The target is a gamma-glutamylcyclotransferase AIG2-like domain-containing protein from Cyanophyceae. Its binding site is largely helical, with neighboring loops and a little strand, and mixes aromatic and aliphatic side chains with charged ones, mostly acidic.

The target sequence is: MKYIKVFVYGTLKPGEVNYQFYCAEYVVHFFPAVAKGVLYKLPIGYPAMTKGDSNVHGFVLLFKNPLVLSELDKLEDYHPKRSPEKNEYQRQIINTFSSDGKYLGKAWSYLMSQERVELLGSQILPGGLWKP

The binder is a nanobody, and it starts as: QVQLQESGGGLVQAGGSLRLSCAASRSNIAIPQVNWYRQPPGMQRELVATIILLGTTTYADSVKGRFTISRDRARNTVYLQMNSLKPEDTGVYYCNAQTTGRGGLLVYDYWGQGTQVTVSS

Computed backbone of the complex, before any changes:
């Protein structure tokens, strides 16, 4: 059986608010992971990852039910048929790694464009770890 | 901001049925949890039913087997089907949406204005 894999780095991480609302009832397993990107704190306080070469620390969440992804899309303001610039986050496939660099496979994740993080006046988190 | 509109209340004889509706105004905002509460005359507001995310439901013991909460995602509406109504079900019924907003840093509660249900014996 194939699982839906989602890399999370912000409010959807185990122990964060949105994990309880969107993930806890449906997640079958999770593990720590790293993705390549650049992590920002938005002015209002929640995070965004852009493409890039830095390490972003988070978790891979595994789900059996694909409808969880539809609900996460709503949370992240991702509409697949809407112009990308109207979405707050874009859902895309990324590579994930262990802390020591072992490839852990592909996962879905929600990224923000570089243009948008700059427009919002966001602050880089150089350690790649977001805390609320 | 989410605005909730309840409808479907009214006067009904004991043993009858009503269906309450709760329509949400902002369909582009994620609403992971919707609750129905009721406030009987002169009493505290009490939780009646909950529906979360993909349709998991829970009910107060006093309404199990008689009430059913459901969600129409296309219409952005939550329903409370109330069967075998009793006079003690009389009260104002409120819809409550719990959301974290876009960022997920806070939990917000949104309330409708309520709809009156009166069950005569």
């Amino acid at each position: 059986m194939k699982y839906i894999k989602v890399f999370v780095y912000g409010t959807l991480k185990p122990g964060e608010v949105n994990y309880q609302f969107y993930c806890a009832e449906y997640v079958v397993h999770f593990f720590p992971a790293v993705a390549k990107g650049v992590l920002y704190k938005l002015p209002i306080g929640y995070p965004a990852m852009t493409k890039g070469d830095s390490n972003v620390h988070g978790f891979v969440l595994l789900f059996k039910n694909p409808l969880v992804l539809s609900e996460l899309d709503k949370l992240e303001d991702y509409h697949p048929k809407r112009s990308p610039e109207k979405n707050e986050y874009q859902r895309q496939i990324i590579n994930t790694f262990s802390s020591d660099g072992k490839y852990l496979g592909k996962a879905w994740s929600y990224l923000m464009s570089q243009e948008r993080v700059e427009l919002l006046g966001s602050q880089i988190l150089p350690g790649g770890l977001w805390k609320p | 901001q989410v605005q909730l509109q309840e409808s479907g209340g009214g006067l009904v004889q004991a043993g009858g049925s009503l269906r309450l509706s709760c329509a949400a105004s902002r369909s582009n905002i994620a609403i992971p949890q919707v609750n129905w509460y009721r406030q009987p005359p002169g009493m505290q507001r009490e939780l009646v039913a909950t529906i979360i995310l993909l349709g998991t439901t829970t009910y107060a013991d006093s309404v199990k087997g008689r009430f059913t909460i459901s969600r129409d995602r296309a219409r952005n509406t939550v329903y409370l089907q109330m069967n075998s109504l009793k006079p003690e079900d009389t009260g104002v019924y409120y819809c409550n949406a719990q959301t974290t907003g876009r960022g997920g840093l806070l939990v917000y509660d949104y309330w409708g204005q309520g709809t009156q249900v009166t069950v005569s014996s």

Numbering runs sequentially along each chain, not by an antibody scheme. All structures and binding effects here are computed, and none is measured. Each step alters the parent, meaning the best design so far.

We begin with N28Y, Q98I and V107I, which together are predicted to be beneficial. In CDR1, Asn28 only grazes the target's Lys74, whereas Tyr28 lies against Lys74, Tyr78 and His79 and hydrogen-bonds to the Tyr78 backbone. In CDR3, Ile98 settles onto the target's Phe21, and Ile107 adds Val17 to valine's contact with that ring. Greater burial probably helps, though no swap can be credited alone. All three go forward.

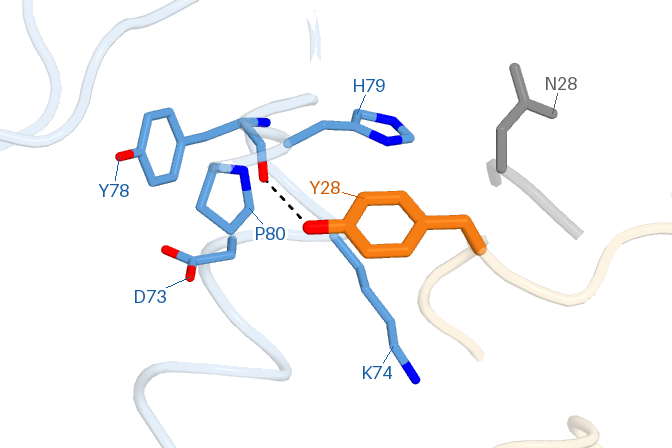
N28Y beside the target's Lys74, Tyr78 and His79, with the old side chain gray, the new one orange and target residues blue. In every panel, a dashed line is a polar contact in that particular model; some don't hold up in repeat predictions, and the text doesn't count them.

With I29Q and L53R, predicted affinity is far lower, and the binder cannot be placed reliably. Ile29 hardly meets the target, but Leu53 in CDR2 nestles among its Tyr22, Tyr26 and Glu71. A charged group may suit that aromatic patch poorly, despite the nearby acid.

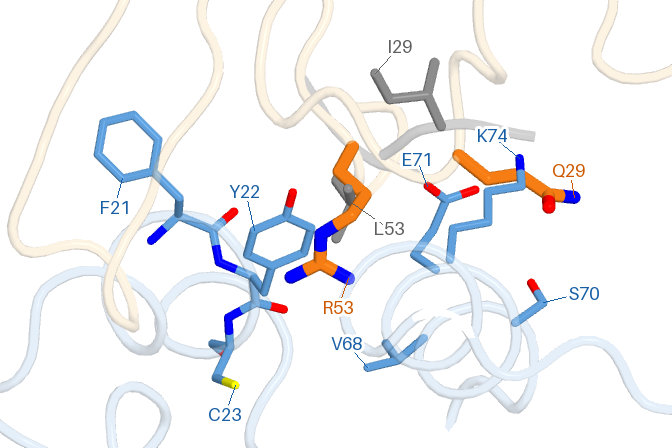
L53R and I29Q laid onto the parent's pose, near the target's Tyr22, Glu71 and Lys74.

G103K, in CDR3, is predicted to be neutral. Glycine's backbone hydrogen bond to the target's Thr11 gives way to a lysine contact with Tyr46. Elsewhere, the binder's Ala30 gains a hydrogen bond while its framework Arg73 loses a salt bridge to the target's Glu71. These may cancel, and the parent stays.

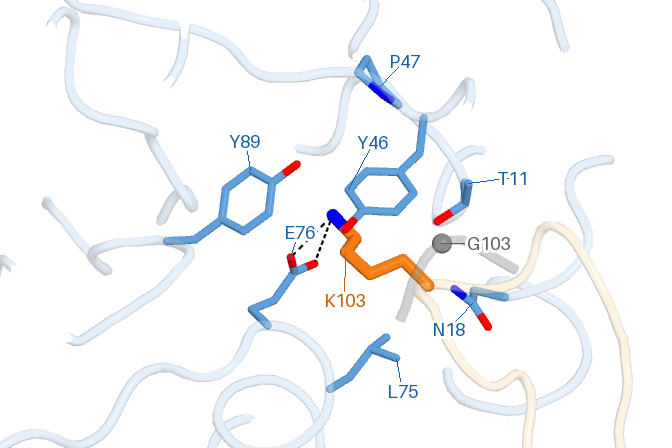
G103K near the target's Thr11, Asn18 and Tyr46.

The neighboring swap, R102T, is strongly disfavored by the calculation, leaving no credible complex. Arg102 rests against the target's Tyr46 and forms salt bridges with Asp77 and Glu88. Threonine has neither the reach nor the charge for this, which likely explains the loss.

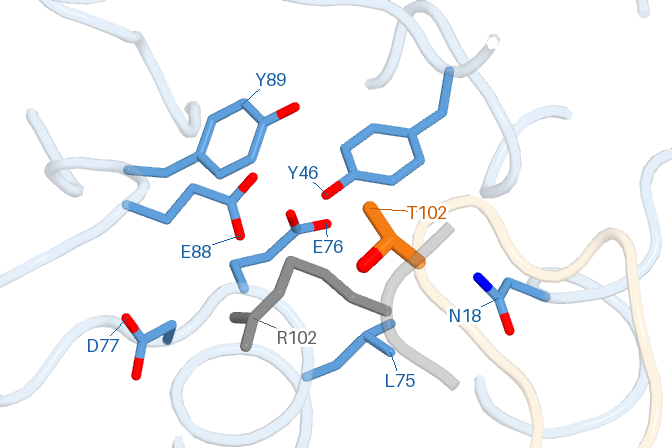
R102T laid onto the parent's pose, near the target's Tyr46, Asp77 and Glu88.

Combining Y28V, A30M and I107L is predicted to be very harmful, and the binding mode becomes uncertain. Valine gives up the ring and hydroxyl of Tyr28, methionine may crowd Ala30's place against the target's Tyr22, Lys74 and Leu75, and leucine reshapes the side chain facing Val17 and Phe21. Any could be responsible.

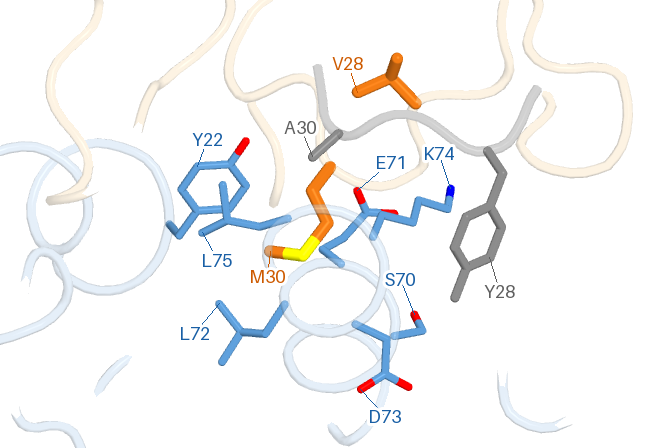
Y28V and A30M laid onto the parent's pose, near the target's Tyr22, Lys74 and Leu75.

For G55M, predicted affinity is much lower, with no dependable placement. Gly55 only brushes the target's Tyr26, so contacts do not explain this. CDR2 may need a backbone turn that glycine makes easily.

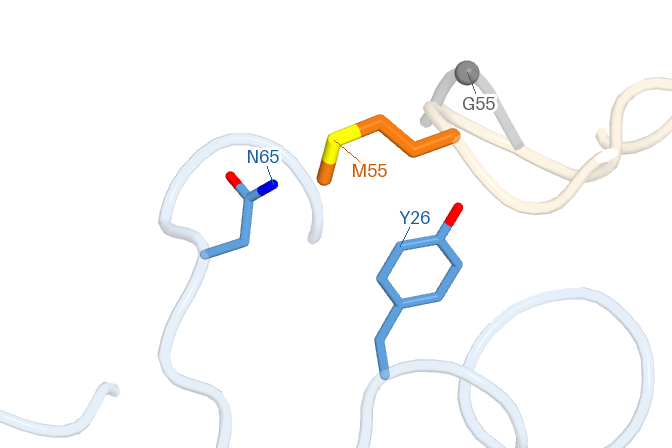
G55M beside the target's Tyr26 and Asn65.

G101L with G103V is predicted to be severely deleterious, and no clear complex emerges. Gly101 skims the target's Leu75, and Gly103 hydrogen-bonds to Thr11. Since position 103 accepts lysine, bulk there cannot be the whole answer; valine's branching or the loss of Gly101 may strain the loop.

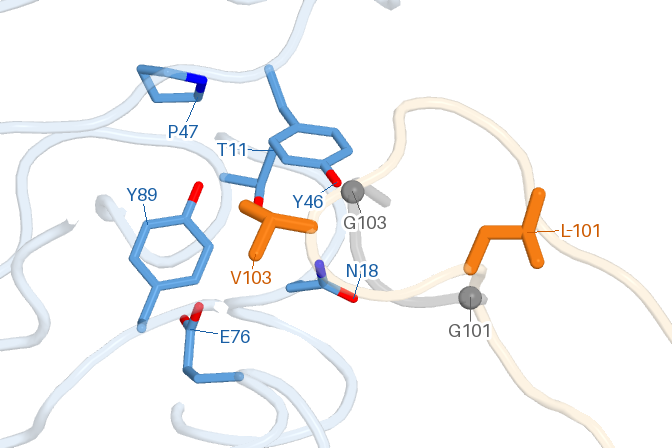
G103V and G101L near the target's Thr11, Asn18 and Tyr46.

The calculation heavily disfavors T100H, G103L and L105Q together, finding no convincing fit. Thr100 hydrogen-bonds to the target's Asn18 beside Phe21, Gly103 bonds to Thr11, and Leu105 leans on Gly45. Histidine may be too large for threonine's role, but the effects cannot be separated.

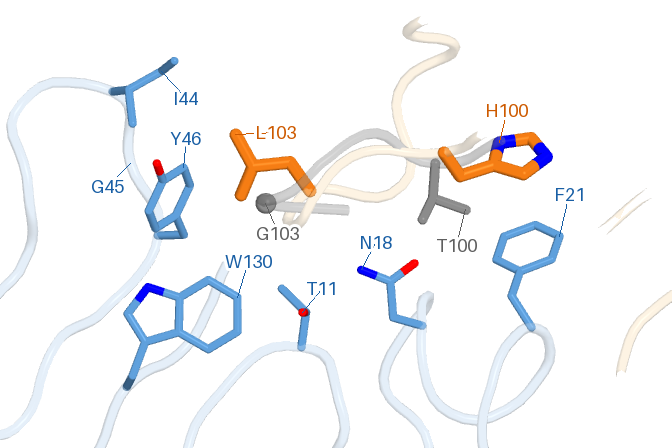
T100H and G103L near the target's Thr11, Asn18 and Phe21.

T56R is predicted to be helpful. Thr56 in CDR2 scarcely reaches the target's Glu25 and Tyr26, while arginine lies along Glu25 and forms a salt bridge with it. The binder's Ala30 also gains a backbone hydrogen bond to the target's Tyr22. A long, positive side chain seems to suit this acidic spot, and Arg56 joins the parent.

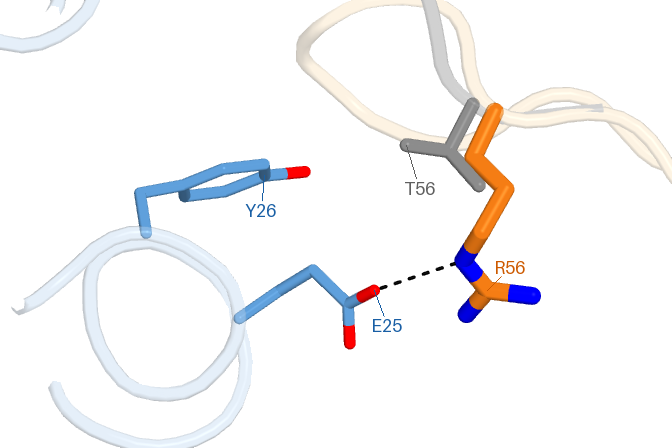
T56R beside the target's Glu25 and Tyr26.

With Y28F, G104V and L105F, predicted affinity is lower. Phe28 keeps the ring contacts but has no hydroxyl, and the hydrogen bond to the target's Tyr78 disappears. Val104 only grazes the target's Ile44, and Phe105 loses leucine's hold on Gly45 and Trp130. The missing hydrogen bond is plausibly part of the cost, though CDR3 changes too.

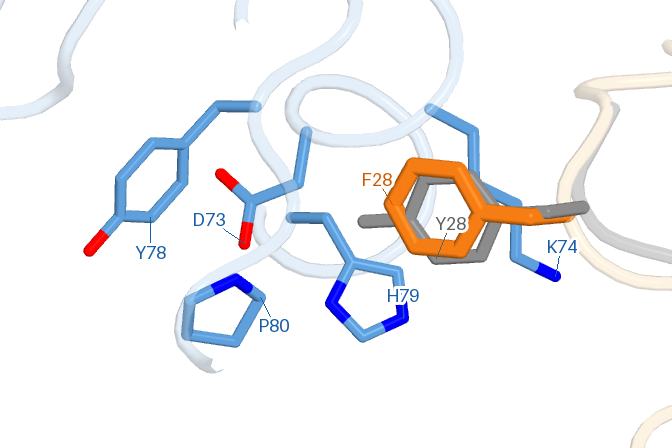
Y28F beside the target's Lys74, Tyr78 and His79.

S27K is predicted to be harmless but no better, and is not kept. Ser27 in CDR1 just brushes the target's Lys74, and lysine finds no lasting partner, so little is at stake.

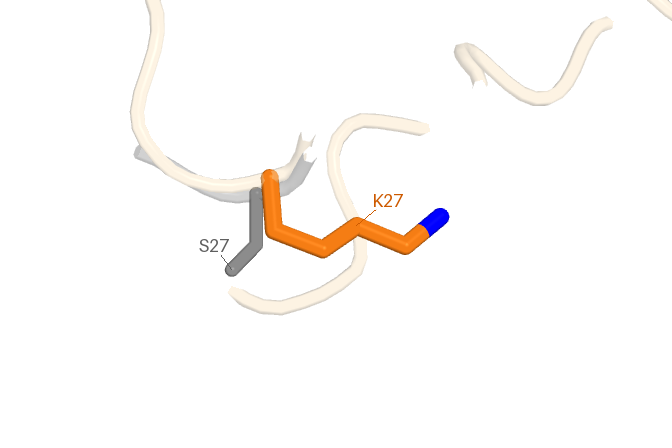
S27K, with no target residue close enough to draw.

Y28E is predicted to be highly deleterious. Glutamate only skims the target's Lys74 and His79, giving up the ring contacts and the hydrogen bond to Tyr78. This swap isolates position 28, and suggests that a charge complementary to Lys74 is no substitute for tyrosine.

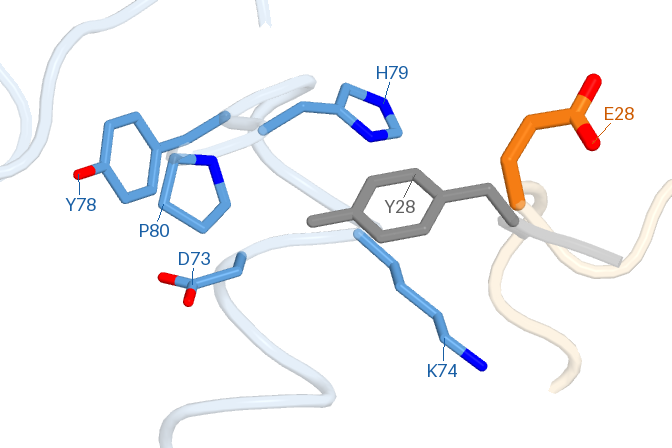
Y28E near the target's Lys74, Tyr78 and His79.

The pair Q33I and I52F is favored by the calculation and is carried forward. Gln33 in CDR1 has no stable contact in the parent, whereas isoleucine sits against the target's Phe21, a ring the binder's Ile98 now leaves. Phe52 actually touches less than Ile52, losing the target's Glu25 and only grazing Tyr26. The binder's Thr99 gains a hydrogen bond to the target's Tyr22. Ile33 is the more obvious contributor, but neither swap is tested alone.

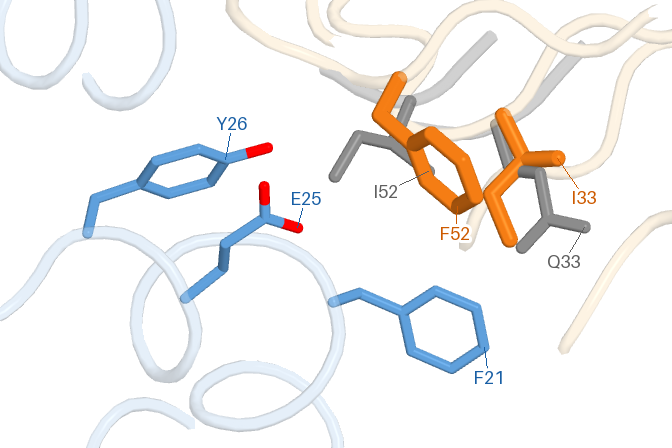
I52F and Q33I near the target's Phe21, Glu25 and Tyr26.

Predicted affinity is far lower for L53K, R102L and G103L, with no trustworthy pose. Lysine brings charge to Leu53's place by the target's Tyr22 and Tyr26, and Leu102 cannot make arginine's salt bridge to Glu88. Gly103 has only slight contact by now. Losing Arg102 might be enough, given R102T.

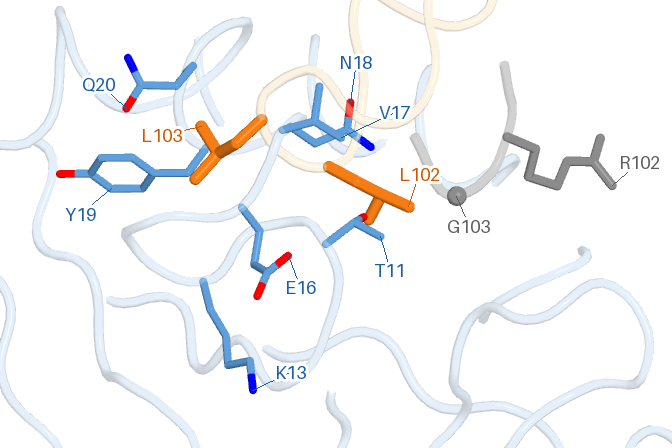
R102L and G103L laid onto the parent's pose, near the target's Thr11, Val17 and Asn18.

Y28N, R56T and T100P together are predicted to be very harmful, and the complex is unresolved. The first two undo the tyrosine contacts and the salt bridge to the target's Glu25. Proline lacks the hydroxyl of Thr100, a residue that now hydrogen-bonds to the target's Asn18 and Tyr22. All three may contribute.

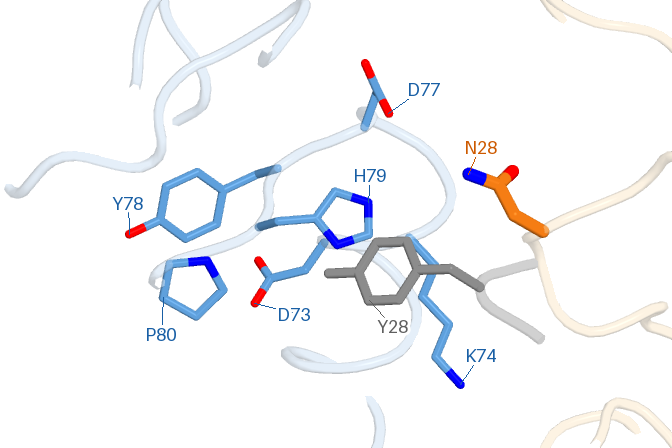
Y28N near the target's Lys74, Tyr78 and His79.

F52V, T100F and G103L are strongly disfavored as a set, and the binder finds no settled position. Phe52 and Gly103 touch the target only lightly, so suspicion falls on replacing the small, hydrogen-bonding Thr100 with a bulky ring. However, every variant with Leu103 also fares badly, so the cause stays open.

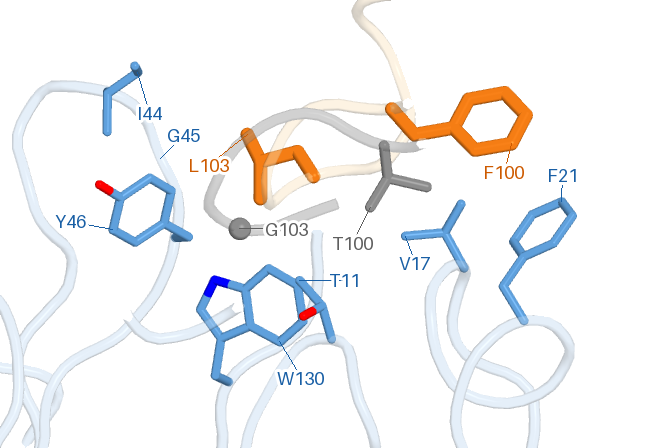
G103L and T100F near the target's Thr11, Val17 and Phe21.

I31L is predicted to be neutral, and the parent stands. Ile31 in CDR1 merely grazes the target's Glu71, and leucine makes no persistent contact, as expected of a conservative swap at the margin.

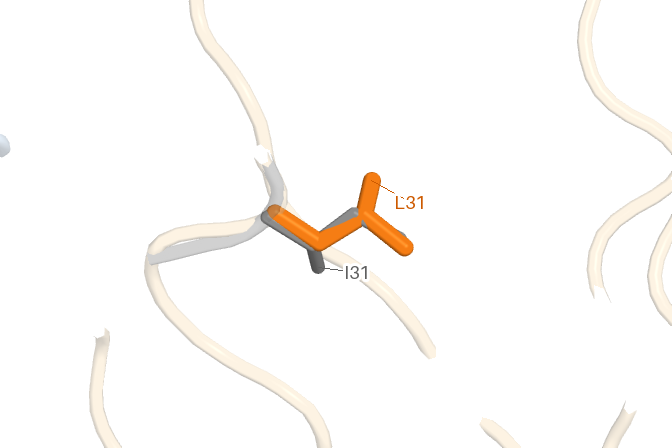
I31L, with no target residue near enough to draw.

For Y28N, F52I and L105N, predicted affinity is much lower. Asn28 only brushes the target's Lys74 and His79. Ile52 regains Glu25, Asn105 loses leucine's faint contacts, and the binder's Thr99 no longer hydrogen-bonds to the target's Tyr22. In light of Y28E, losing the tyrosine is the likeliest main cause.

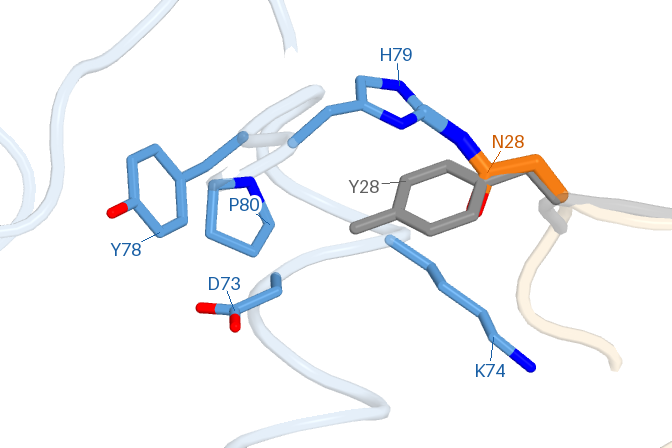
Y28N beside the target's Asp73, Lys74, Tyr78 and His79.

The best design overall carries N28Y, Q33I, I52F, T56R, Q98I and V107I. Its interface is confidently modelled, and its predicted affinity is far higher than at the start.

Its sequence is: QVQLQESGGGLVQAGGSLRLSCAASRSYIAIPIVNWYRQPPGMQRELVATIFLLGRTTYADSVKGRFTISRDRARNTVYLQMNSLKPEDTGVYYCNAITTGRGGLLIYDYWGQGTQVTVSS

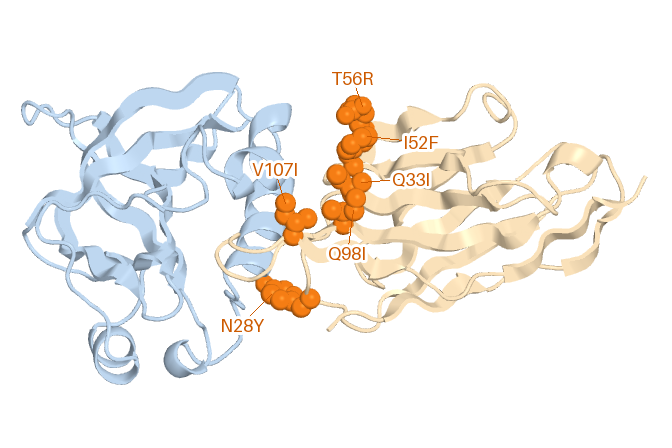
The final complex, with the target pale blue, the binder pale orange and side chains that differ from the start as orange spheres.

For this target, the predictions favor a nonpolar center with tyrosine and arginine anchors around it. The binder's Pro32, Ile33 and Ile107 cover the target's Phe21, and its Ala30 sits against Tyr22. Its Leu53 and Leu54 cover the patch around the target's Tyr26, while its Thr99 and Thr100 supply hydrogen bonds to the target's Tyr22 and Asn18. The best-supported choices, each tested by a single swap, are tyrosine at binder position 28, against the target's Lys74, Tyr78 and His79, and arginines at 56 and 102, facing the target's Glu25 and its Asp77 and Glu88. The framework Arg73 adds a salt bridge to the target's Glu71.

The calculations argue against losing the ring at binder position 28, the long positive side chain at 102 or the glycine at 55. Less certainly, because these swaps come only in combinations, they discourage positive charge at 53, replacing Thr100, and leucine or valine in place of the CDR3 glycines. Positions 27 and 31 tolerate the swaps tried, as 103 tolerates lysine, but with no predicted gain.